Editing a nanobody against heat shock protein STI

The target was heat shock protein STI from Triticinae, possibly a single domain of it: MEIKQLEDDNFVKERVSDLKRQADEAFKKQGYLNASVLYTQALKMDNFDAKLLSNRSLCWLRMGDGQRAFDDAAKCKRLRPKWAKAHYRQGAALMFMKEYMLRIPHSRVV

The starting nanobody, numbered sequentially along its chain, was: QVQLQESGGGLVQAGGSLRLSCAVSGSVYSINSVDWYRQAPGKQRELVASLNAFGRTNYADSVKGRFTITRDNAKNTVYLQMNSLKPEDTAVYYCHAEASSRSAPYLADHYWGQGTQVTVSS

Predicted complex (target, then binder):
């Protein structure tokens, strides 16, 4: 029976860490789409990493996608309910969607 | 658009077994993970079991050794075999997937089923 490399917890942790590093670098260059793709690749390997979800949520928010930002933040909060940043990410996404949905046409003073 | 449909819930005596199914359909490019959550009345939704694209599984401590998550790749269907059921397992069970659609194949979205009730009587 052949042992698959995918079952090696240390290999997975090292690959996830490298993908996160690459995503963080793309984020610093304002490459939010590229960063989100790299965070997604890392999450494929470790789908319960709250820090990755938090970072991808911010990518979505910076790209103006409030729903995706909220969905990532909501999972992040379910995984880490006492983590202040998880609550912040969810709140930021909700504020973005509320502000976007409730835009009021400017009024003229007559 | 990706859709999830749960089935297999119901009423069962303590010590019994149920098998839940979650069928993933629609414009699916890839499935990153399929998970089972549950929510009992008055409680927060909690993770029960997870299966990712690489075959890695994770289980809540409360269900380890009793529940098994598996996948039929040909049908895009994930199963939760629940053995040795206890009244504490009573909850609505939700399928959740992180998957990409064909319109955005390298980006993943979160999808939820409507839930299926599992009731374990003593």
């Amino acid at each position: 029976m052949e042992i698959k490399q995918l079952e090696d917890d240390n290999f997975v942790k090292e690959r996830v860490s490298d993908l996160k590093r690459q995503a963080d670098e793309a984020f610093k260059k304002q490459g939010y789409l590229n960063a989100s793709v790299l965070y997604t690749q890392a999450l494929k390997m470790d789908n319960f990493d709250a820090k990755l979800l938090s970072n991808r949520s911010l990518c979505w928010l910076r790209m103006g996608d409030g729903q995706r930002a909220f969905d990532d933040a909501a999972k992040c909060k379910r995984l880490r309910p006492k983590w202040a940043k998880a609550h912040y990410r969810q709140g930021a996404a909700l504020m973005f969607m509320k502000e976007y949905m409730l835009r009021i046409p400017h009024s003229r003073v007559v | 658009q990706v859709q999830l449909q749960e089935s297999g819930g119901g009423l069962v005596q303590a010590g019994g077994s149920l098998r839940l199914s979650c069928a993933v359909s629609g414009s699916v490019y890839s499935i990153n993970s399929v998970d089972w959550y549950r929510q009992a009345p008055g409680k927060q939704r909690e993770l029960v079991a997870s299966l990712n694209a690489f075959g890695r599984t994770n289980y809540a401590d409360s269900v380890k050794g009793r529940f098994t998550i598996t996948r039929d790749n040909a049908k895009n269907t994930v199963y939760l075999q629940m053995n040795s059921l206890k009244p504490e397992d009573t909850a609505v069970y939700y399928c959740h997937a992180e998957a990409s659609s064909r319109s955005a194949p390298y980006l993943a979205d979160h999808y939820w089923g409507q839930g299926t009730q599992v009731t374990v009587s003593s």

All structures, and all judgments of whether binding rose, fell or held, were computed rather than measured.

The first step changed the binder's leucine 107 to phenylalanine and aspartate 109 to asparagine, both in CDR3. Leu107 had rested against the target's Leu33 and Trp60, and Asp109 had formed a salt bridge with its Arg68. Predicted binding was greatly reduced, and the model could not place the variant reliably. Asparagine has aspartate's shape without its charge, so losing the bridge was a plausible cause, though the edits were not separated. The starting design remained the parent, the best design so far and the base for further edits.

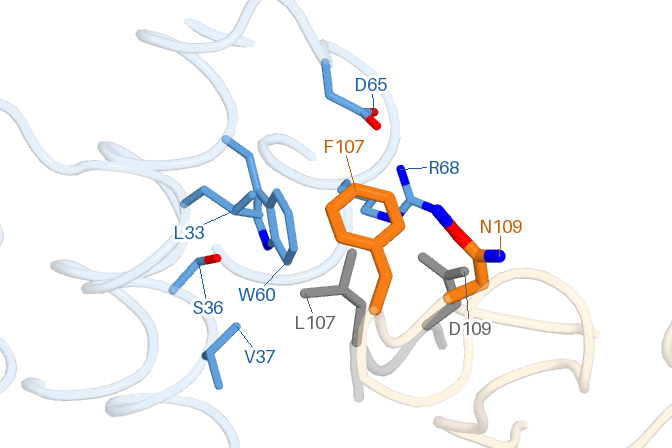
Leucine 107 to phenylalanine and aspartate 109 to asparagine near the target's Leu33, Trp60 and Arg68, with old side chains gray, new ones orange and target residues blue. Throughout, dashed lines are the polar contacts of just the one model drawn; only those that persist from model to model count as bonds in the text.

The next step combined leucine 107 to phenylalanine with asparagine 58 to arginine in CDR2, where Asn58 had touched the target's Phe48. Predicted affinity increased, and this variant became the parent. Arg58 stayed against Phe48, while Phe107 kept leucine's partners and also reached the target's Arg68. Either edit may have helped, since arginine and aromatic rings stack well together. Phenylalanine was evidently acceptable here, which cast suspicion on Asn109 in the first step.

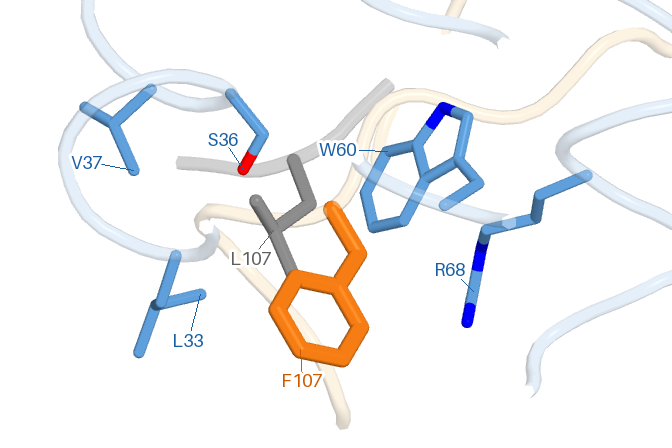
Leucine 107 to phenylalanine beside the target's Leu33, Trp60 and Arg68.

In CDR2, alanine 53, which had no steady contact with the target, was changed to proline. The variant was predicted to bind more weakly and was dropped. Pro53 only grazed the target's Lys44, and the hydrogen bond from the binder's Ser50 to the target's Asn47 disappeared. Proline restricts the backbone and may have bent the loop out of position.

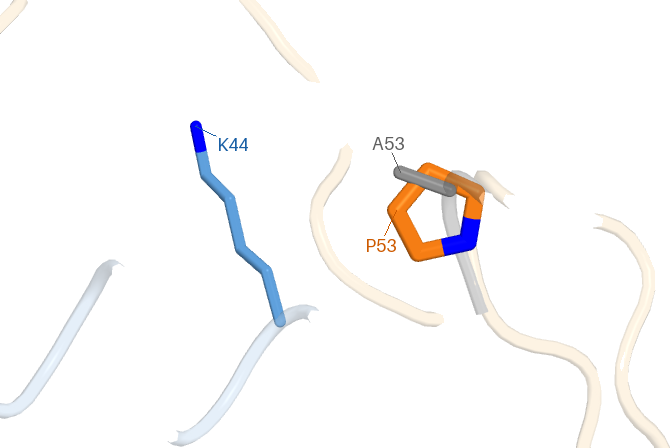
Alanine 53 to proline beside the target's Lys44.

Arginine 58 to tyrosine was then paired with phenylalanine 107 to tryptophan. Arg58 had lain against the target's Phe48, and Phe107 against its Leu33, Trp60 and Arg68. By the model, this variant was far less likely to bind, and it was set aside. No trustworthy complex emerged. Tryptophan may have been too bulky, or tyrosine a poor substitute for the flexible, charged arginine.

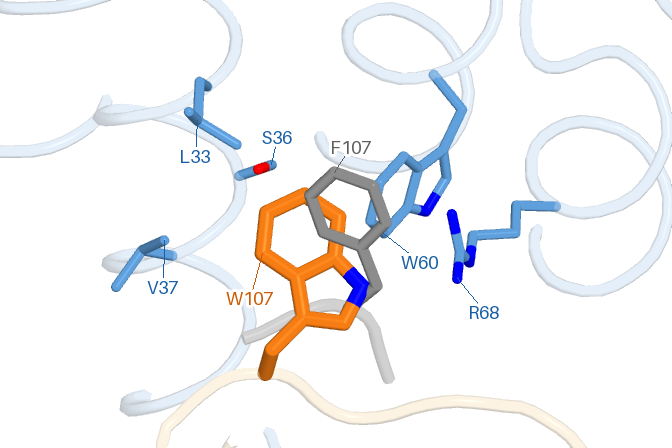
Phenylalanine 107 to tryptophan near the target's Leu33, Val37, Trp60 and Arg68.

Another step changed aspartate 35 to asparagine in CDR1. Asp35 had made only faint contact with the target's Asn47, Phe48 and Lys75. Predicted affinity decreased sharply, leaving the parent in place. The variant had no dependable binding position. Because the edit kept the shape and removed the charge, attraction to Lys75 probably mattered more than the faint contact suggested.

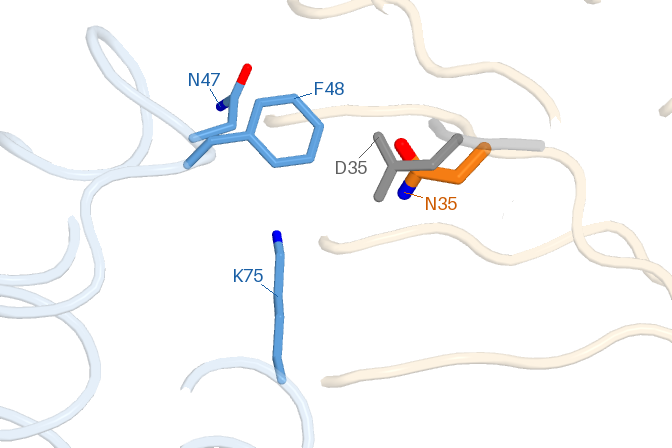
Aspartate 35 to asparagine near the target's Asn47, Phe48 and Lys75.

Two CDR3 edits followed, glutamate 98 to glutamine and histidine 110 to tyrosine. Glu98 had formed a salt bridge with the target's Arg56 while lying near its like-charged Asp72. His110 had hydrogen-bonded to Asp72 and leaned on the target's Asp71 and Lys75. The variant was predicted to bind worse and was not kept. Tyr110 retained those partners and added a hydrogen bond to the target's Arg56, which Gln98 now only brushed. The binder's Asp35 gained a bridge to Lys75, while its Asp109 lost its packing against Arg68. The missing charge at 98 may have outweighed the gains, though tyrosine could share the blame.

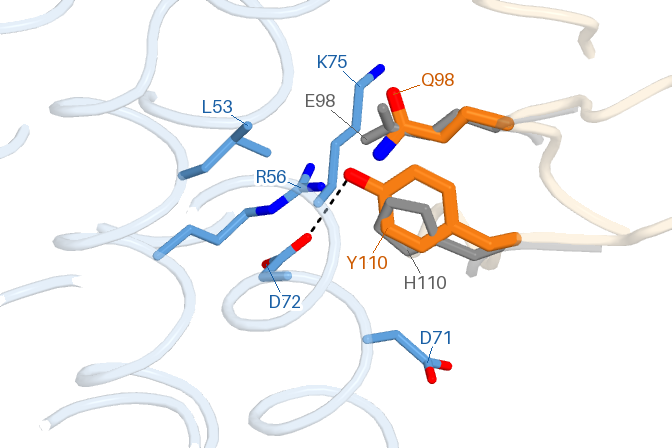
Histidine 110 to tyrosine and glutamate 98 to glutamine near the target's Arg56, Asp71, Asp72 and Lys75.

Next, the binder's own arginine 56, in CDR2, was changed to glutamate, and glutamate 98 to glycine. These had formed salt bridges with the target's Asp9 and Arg56, respectively. Predicted binding was severely reduced, and the variant was discarded. The model found no convincing arrangement, probably because the edits removed both bridges and turned a negative charge toward Asp9.

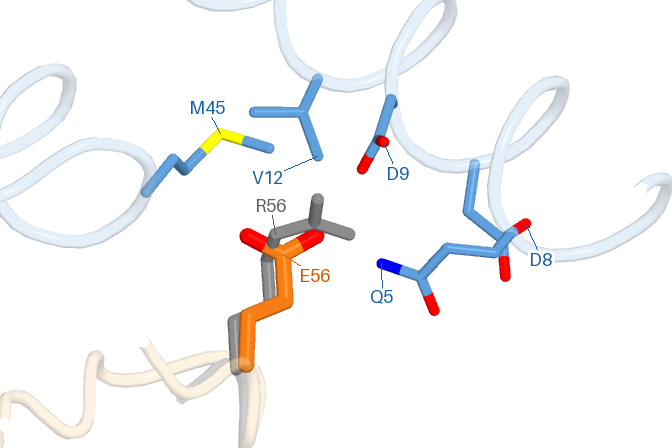
The binder's arginine 56 to glutamate, laid onto the parent's pose near the target's Gln5, Asp8 and Asp9.

Asparagine 32 to glutamate, in CDR1, came together with phenylalanine 107 to valine. Asn32 had touched the target's Lys44, and Phe107 had spanned its Leu33, Trp60 and Arg68. Predicted affinity decreased, so neither edit was retained. Glu32 formed a salt bridge with Lys44, and the binder's Asn52 gained a hydrogen bond to the target's Asn47, but Val107 reached only Trp60. The lost hydrophobic coverage may have cost more than the polar contacts repaid.

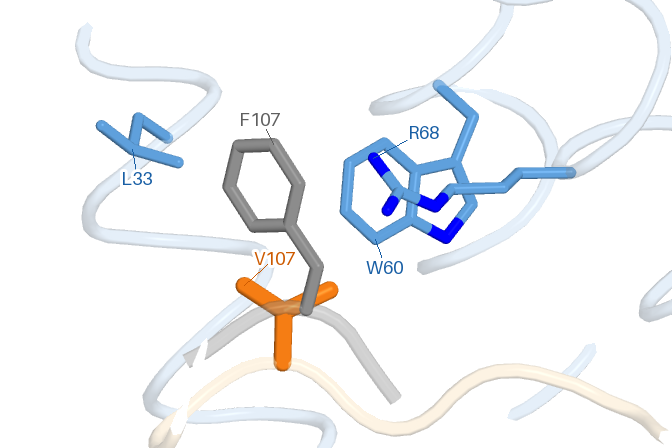
Phenylalanine 107 to valine beside the target's Leu33, Trp60 and Arg68.

The following step changed serine 33 to glutamine in CDR1 and asparagine 52 to serine in CDR2. Ser33 had lightly touched the target's Asn47, and Asn52 had hydrogen-bonded to the backbone of its Lys44. This variant was predicted to bind much more weakly and was dropped. Gln33 made hydrogen bonds to the target's Asn47 and Lys75, while Ser52 scarcely reached Lys44. The lost backbone bond or crowding by glutamine could each have been responsible.

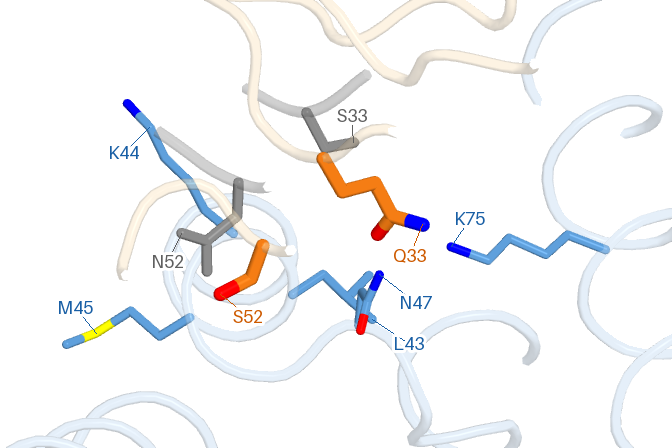
Serine 33 to glutamine and asparagine 52 to serine near the target's Lys44, Met45, Asn47 and Lys75.

Within CDR1, serine 30 became threonine and aspartate 35 became proline. Ser30 had skimmed the target's Lys44, and Asp35 its Asn47, Phe48 and Lys75. The model rated the variant far less likely to bind, and the parent stood. Its placement was uncertain. Proline seemed the likelier cause, since it removed the same charge as the earlier asparagine and could also distort the strand, but threonine was not tested alone.

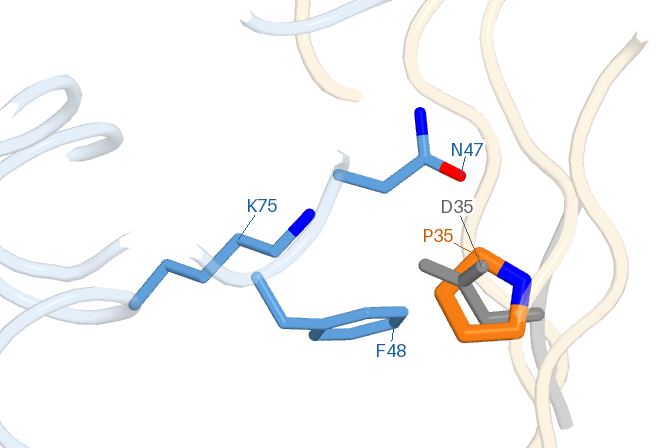
Aspartate 35 to proline near the target's Asn47, Phe48 and Lys75.

Glutamate 98, still bridged to the target's Arg56 and close to its Asp72, was then changed to aspartate. Predicted binding was improved, and the variant became the new parent. Asp98 kept both relationships. Elsewhere, the binder's Asp35 formed a salt bridge with the target's Lys75, Ala53 settled against the target's Lys44, and Phe107 reached the target's Met63. Keeping the charge on a shorter side chain may have let the surfaces sit closer together.

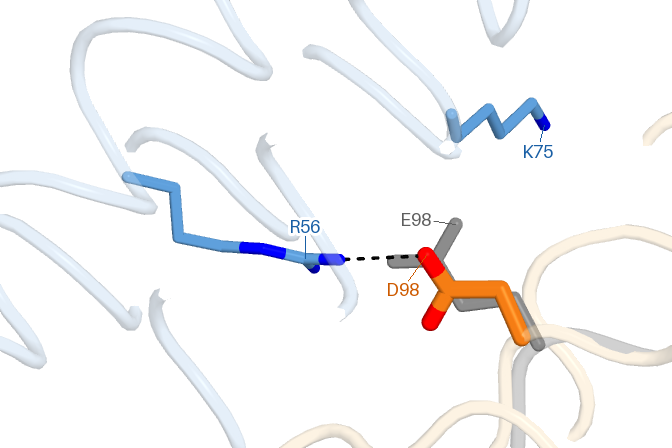
Glutamate 98 to aspartate beside the target's Arg56 and Lys75.

Further along CDR3, alanine 104 was changed to glutamine and tyrosine 106 to aspartate. Ala104 had no regular partner, and Tyr106 had loosely touched the target's Leu33, Ser36, Val37 and Trp60. The variant was predicted to bind more tightly and took over as the parent. Gln104 grazed the target's Arg68, and Asp106 sat against Val37. The binder also gained contacts from framework Tyr37 to Arg78 and from Asn52 to Asn47, plus a hydrogen bond from its Ala108 backbone to Arg68. Aspartate is no natural match for valine, so the benefit may have come from reseating the loop.

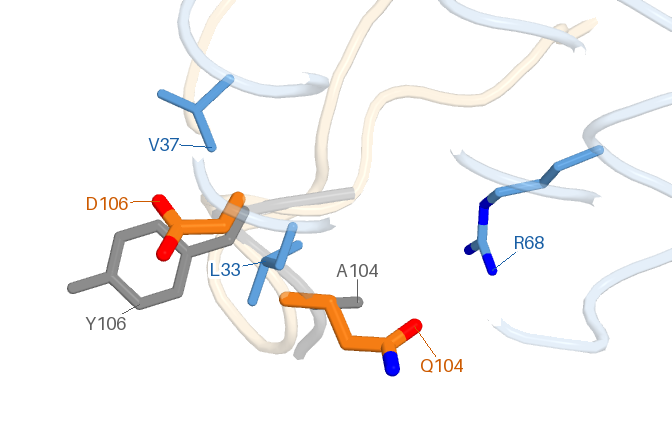
Tyrosine 106 to aspartate and alanine 104 to glutamine near the target's Leu33, Val37 and Arg68.

Aspartate 98, paired with the target's Arg56 and near its Asp72, was next changed to arginine. Predicted affinity decreased steeply, and Asp98 stayed. No reliable complex was obtained. A long, positive side chain probably repelled the target's Arg56, whatever it offered Asp72, which fitted the losses seen whenever position 98 lacked a negative charge.

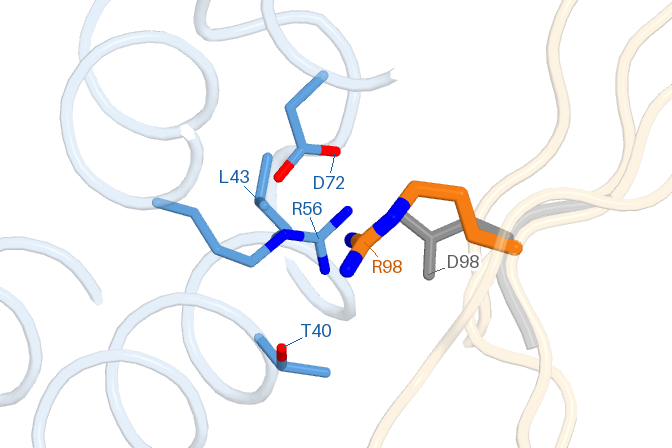
Aspartate 98 to arginine, laid onto the parent's pose near the target's Thr40, Leu43, Arg56 and Asp72.

Serine 33, now resting against the target's Asn47, was changed to alanine. Predicted binding was reduced, and the edit was not kept. Ala33 still touched Asn47, so the contacts did not explain the loss. Serine's small hydroxyl may simply have suited these polar surroundings better.

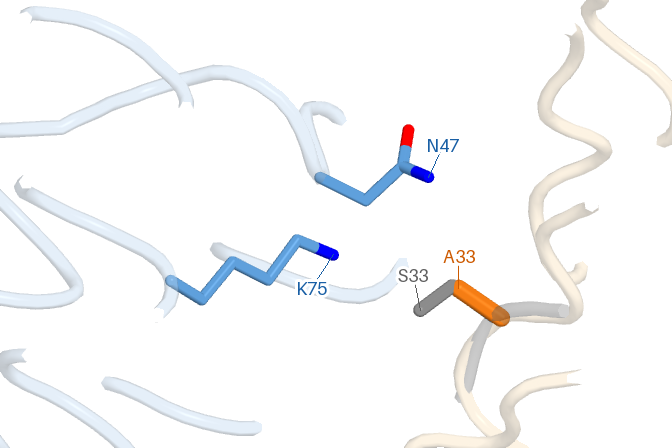
Serine 33 to alanine near the target's Asn47 and Lys75.

From the same parent, serine 33, beside the target's Asn47, was changed to asparagine. This variant was predicted to bind worse, and serine was retained. Asn33 kept the contact, but the binder's Asn52 came away from Asn47 and its Tyr37 from the target's Arg78. Taken with the alanine and glutamine variants, this suggested a site favoring a side chain both small and polar.

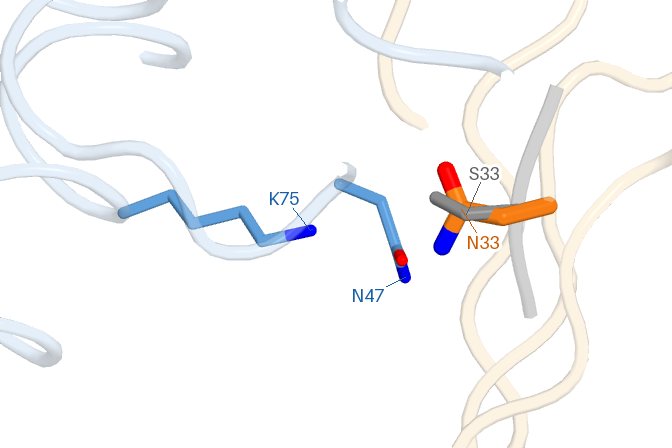
Serine 33 to asparagine near the target's Asn47 and Lys75.

Back in CDR3, alanine 108, whose backbone had hydrogen-bonded to the target's Arg68, was changed to valine. The variant was predicted to bind far more weakly and was dropped. Val108 pressed against the target's Thr40 and Arg56 instead. The binder's Asp98 moved away from Asp72 and gained a bridge to Lys75, but Ala53 lost the target's Lys44 and Phe107 lost its Met63. The branched side chain may have wedged the interface out of its earlier fit.

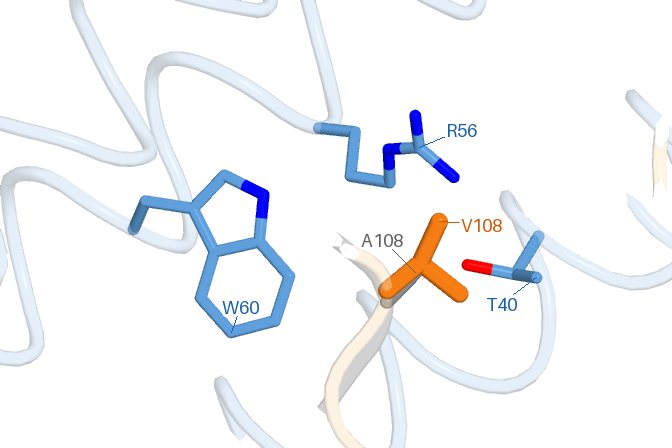
Alanine 108 to valine near the target's Thr40, Arg56 and Trp60.

Glutamine 104, at the fringe of the target's Arg68, was changed to tyrosine. Predicted binding was essentially unchanged, and the parent was kept. Tyr104 found no lasting partner, and the binder's Asn52 lost its packing against the target's Asn47. Position 104 appeared tolerant, which hinted, without proving it, that Asp106 had supplied the earlier gain.

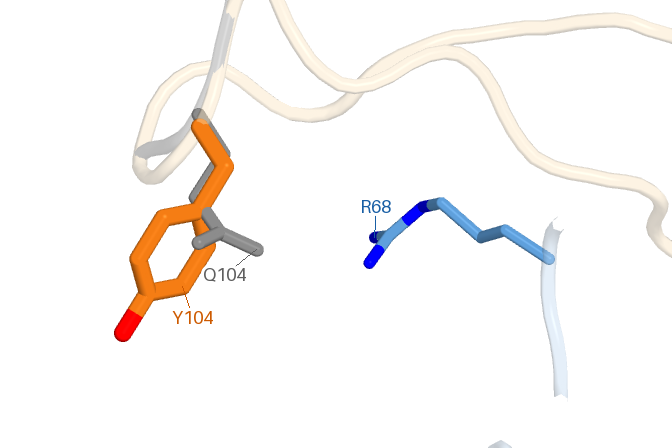
Glutamine 104 to tyrosine near the target's Arg68.

Aspartate 109 was then changed to isoleucine. Asp109 had lain against the target's Arg68 in a salt bridge, with the target's like-charged Asp71 nearby. By the model, the variant was much less likely to bind, and it was discarded. It could not be positioned with confidence. As with the earlier asparagine, losing the charge that paired with Arg68 probably outweighed any relief from Asp71.

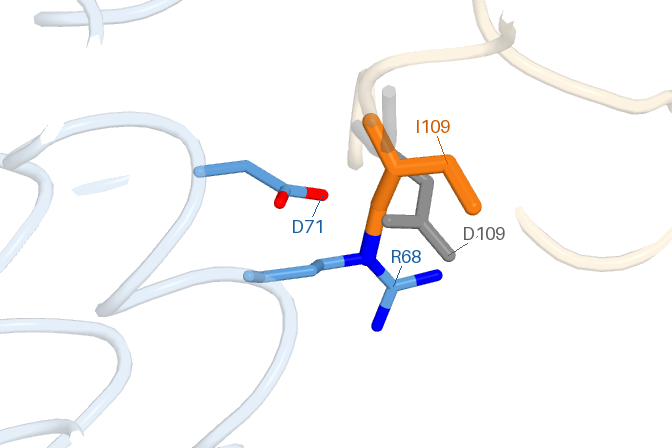
Aspartate 109 to isoleucine near the target's Arg68 and Asp71.

Asparagine 32 to serine was combined with the binder's arginine 56 to leucine. Asn32 had touched the target's Lys44, and Arg56 had bridged to its Asp9. Predicted affinity decreased greatly, and the parent was retained. Ser32 still met Lys44, but Leu56 had no stable partner, the binder's Ala53 left Lys44, and its Asp98 drifted from the target's Asp72. The lost Asp9 bridge was the likelier cause, consistent with the glutamate variant at 56, though neither step isolated it.

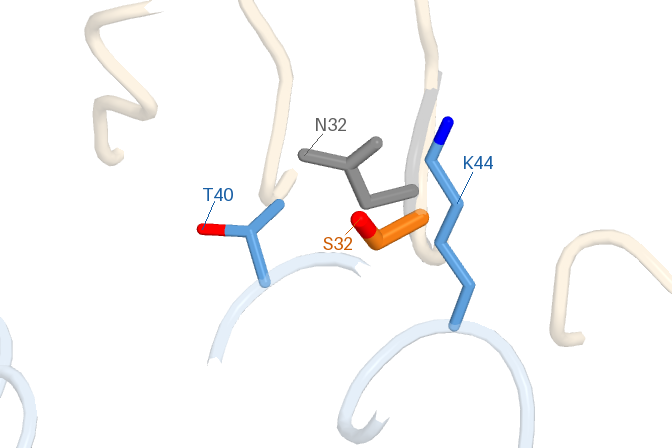
Asparagine 32 to serine near the target's Thr40 and Lys44.

The best design overall carried asparagine 58 to arginine, glutamate 98 to aspartate, alanine 104 to glutamine, tyrosine 106 to aspartate and leucine 107 to phenylalanine. It was predicted to bind far better than the start, with a confidently modelled interface. Its sequence was: QVQLQESGGGLVQAGGSLRLSCAVSGSVYSINSVDWYRQAPGKQRELVASLNAFGRTRYADSVKGRFTITRDNAKNTVYLQMNSLKPEDTAVYYCHADASSRSQPDFADHYWGQGTQVTVSS

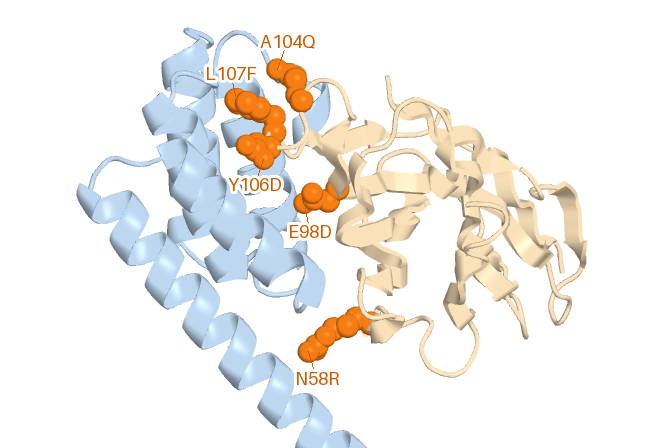
The whole final complex, with the target pale blue, the binder pale orange and side chains that differ from the start as orange spheres.

Against this target, the predictions favored matching charges across the interface. They called for binder aspartates at 35, 98 and 109, facing the target's Lys75, Arg56 and Arg68, and a binder arginine at 56 facing Asp9. Every variant that removed one of these charges was predicted to bind worse, and at 98 the shorter acid was preferred.

The modelled target also offered a largely hydrophobic patch of Leu33, Trp60 and Met63, which the binder's Phe107 covered, with a small Ala108 and an Asp106 on either side. The target's loop at Asn47 and Phe48 was held by the binder's small polar Ser33, Ser50 and Asn52 and by its Leu47 and Arg58. The binder's Asn32, Ala53 and Phe54 met Lys44 and Met45, its His110 hydrogen-bonded to Asp72, and its framework Tyr37 and Trp112 met Arg78.

Position 104 appeared free to vary. The predictions weighed against neutralizing or reversing the paired charges, placing proline at 53, replacing Ser33 or enlarging Ala108, and, on the weaker evidence of paired edits, against valine or tryptophan at 107. They favored keeping the existing fit over adding contacts that disturbed it.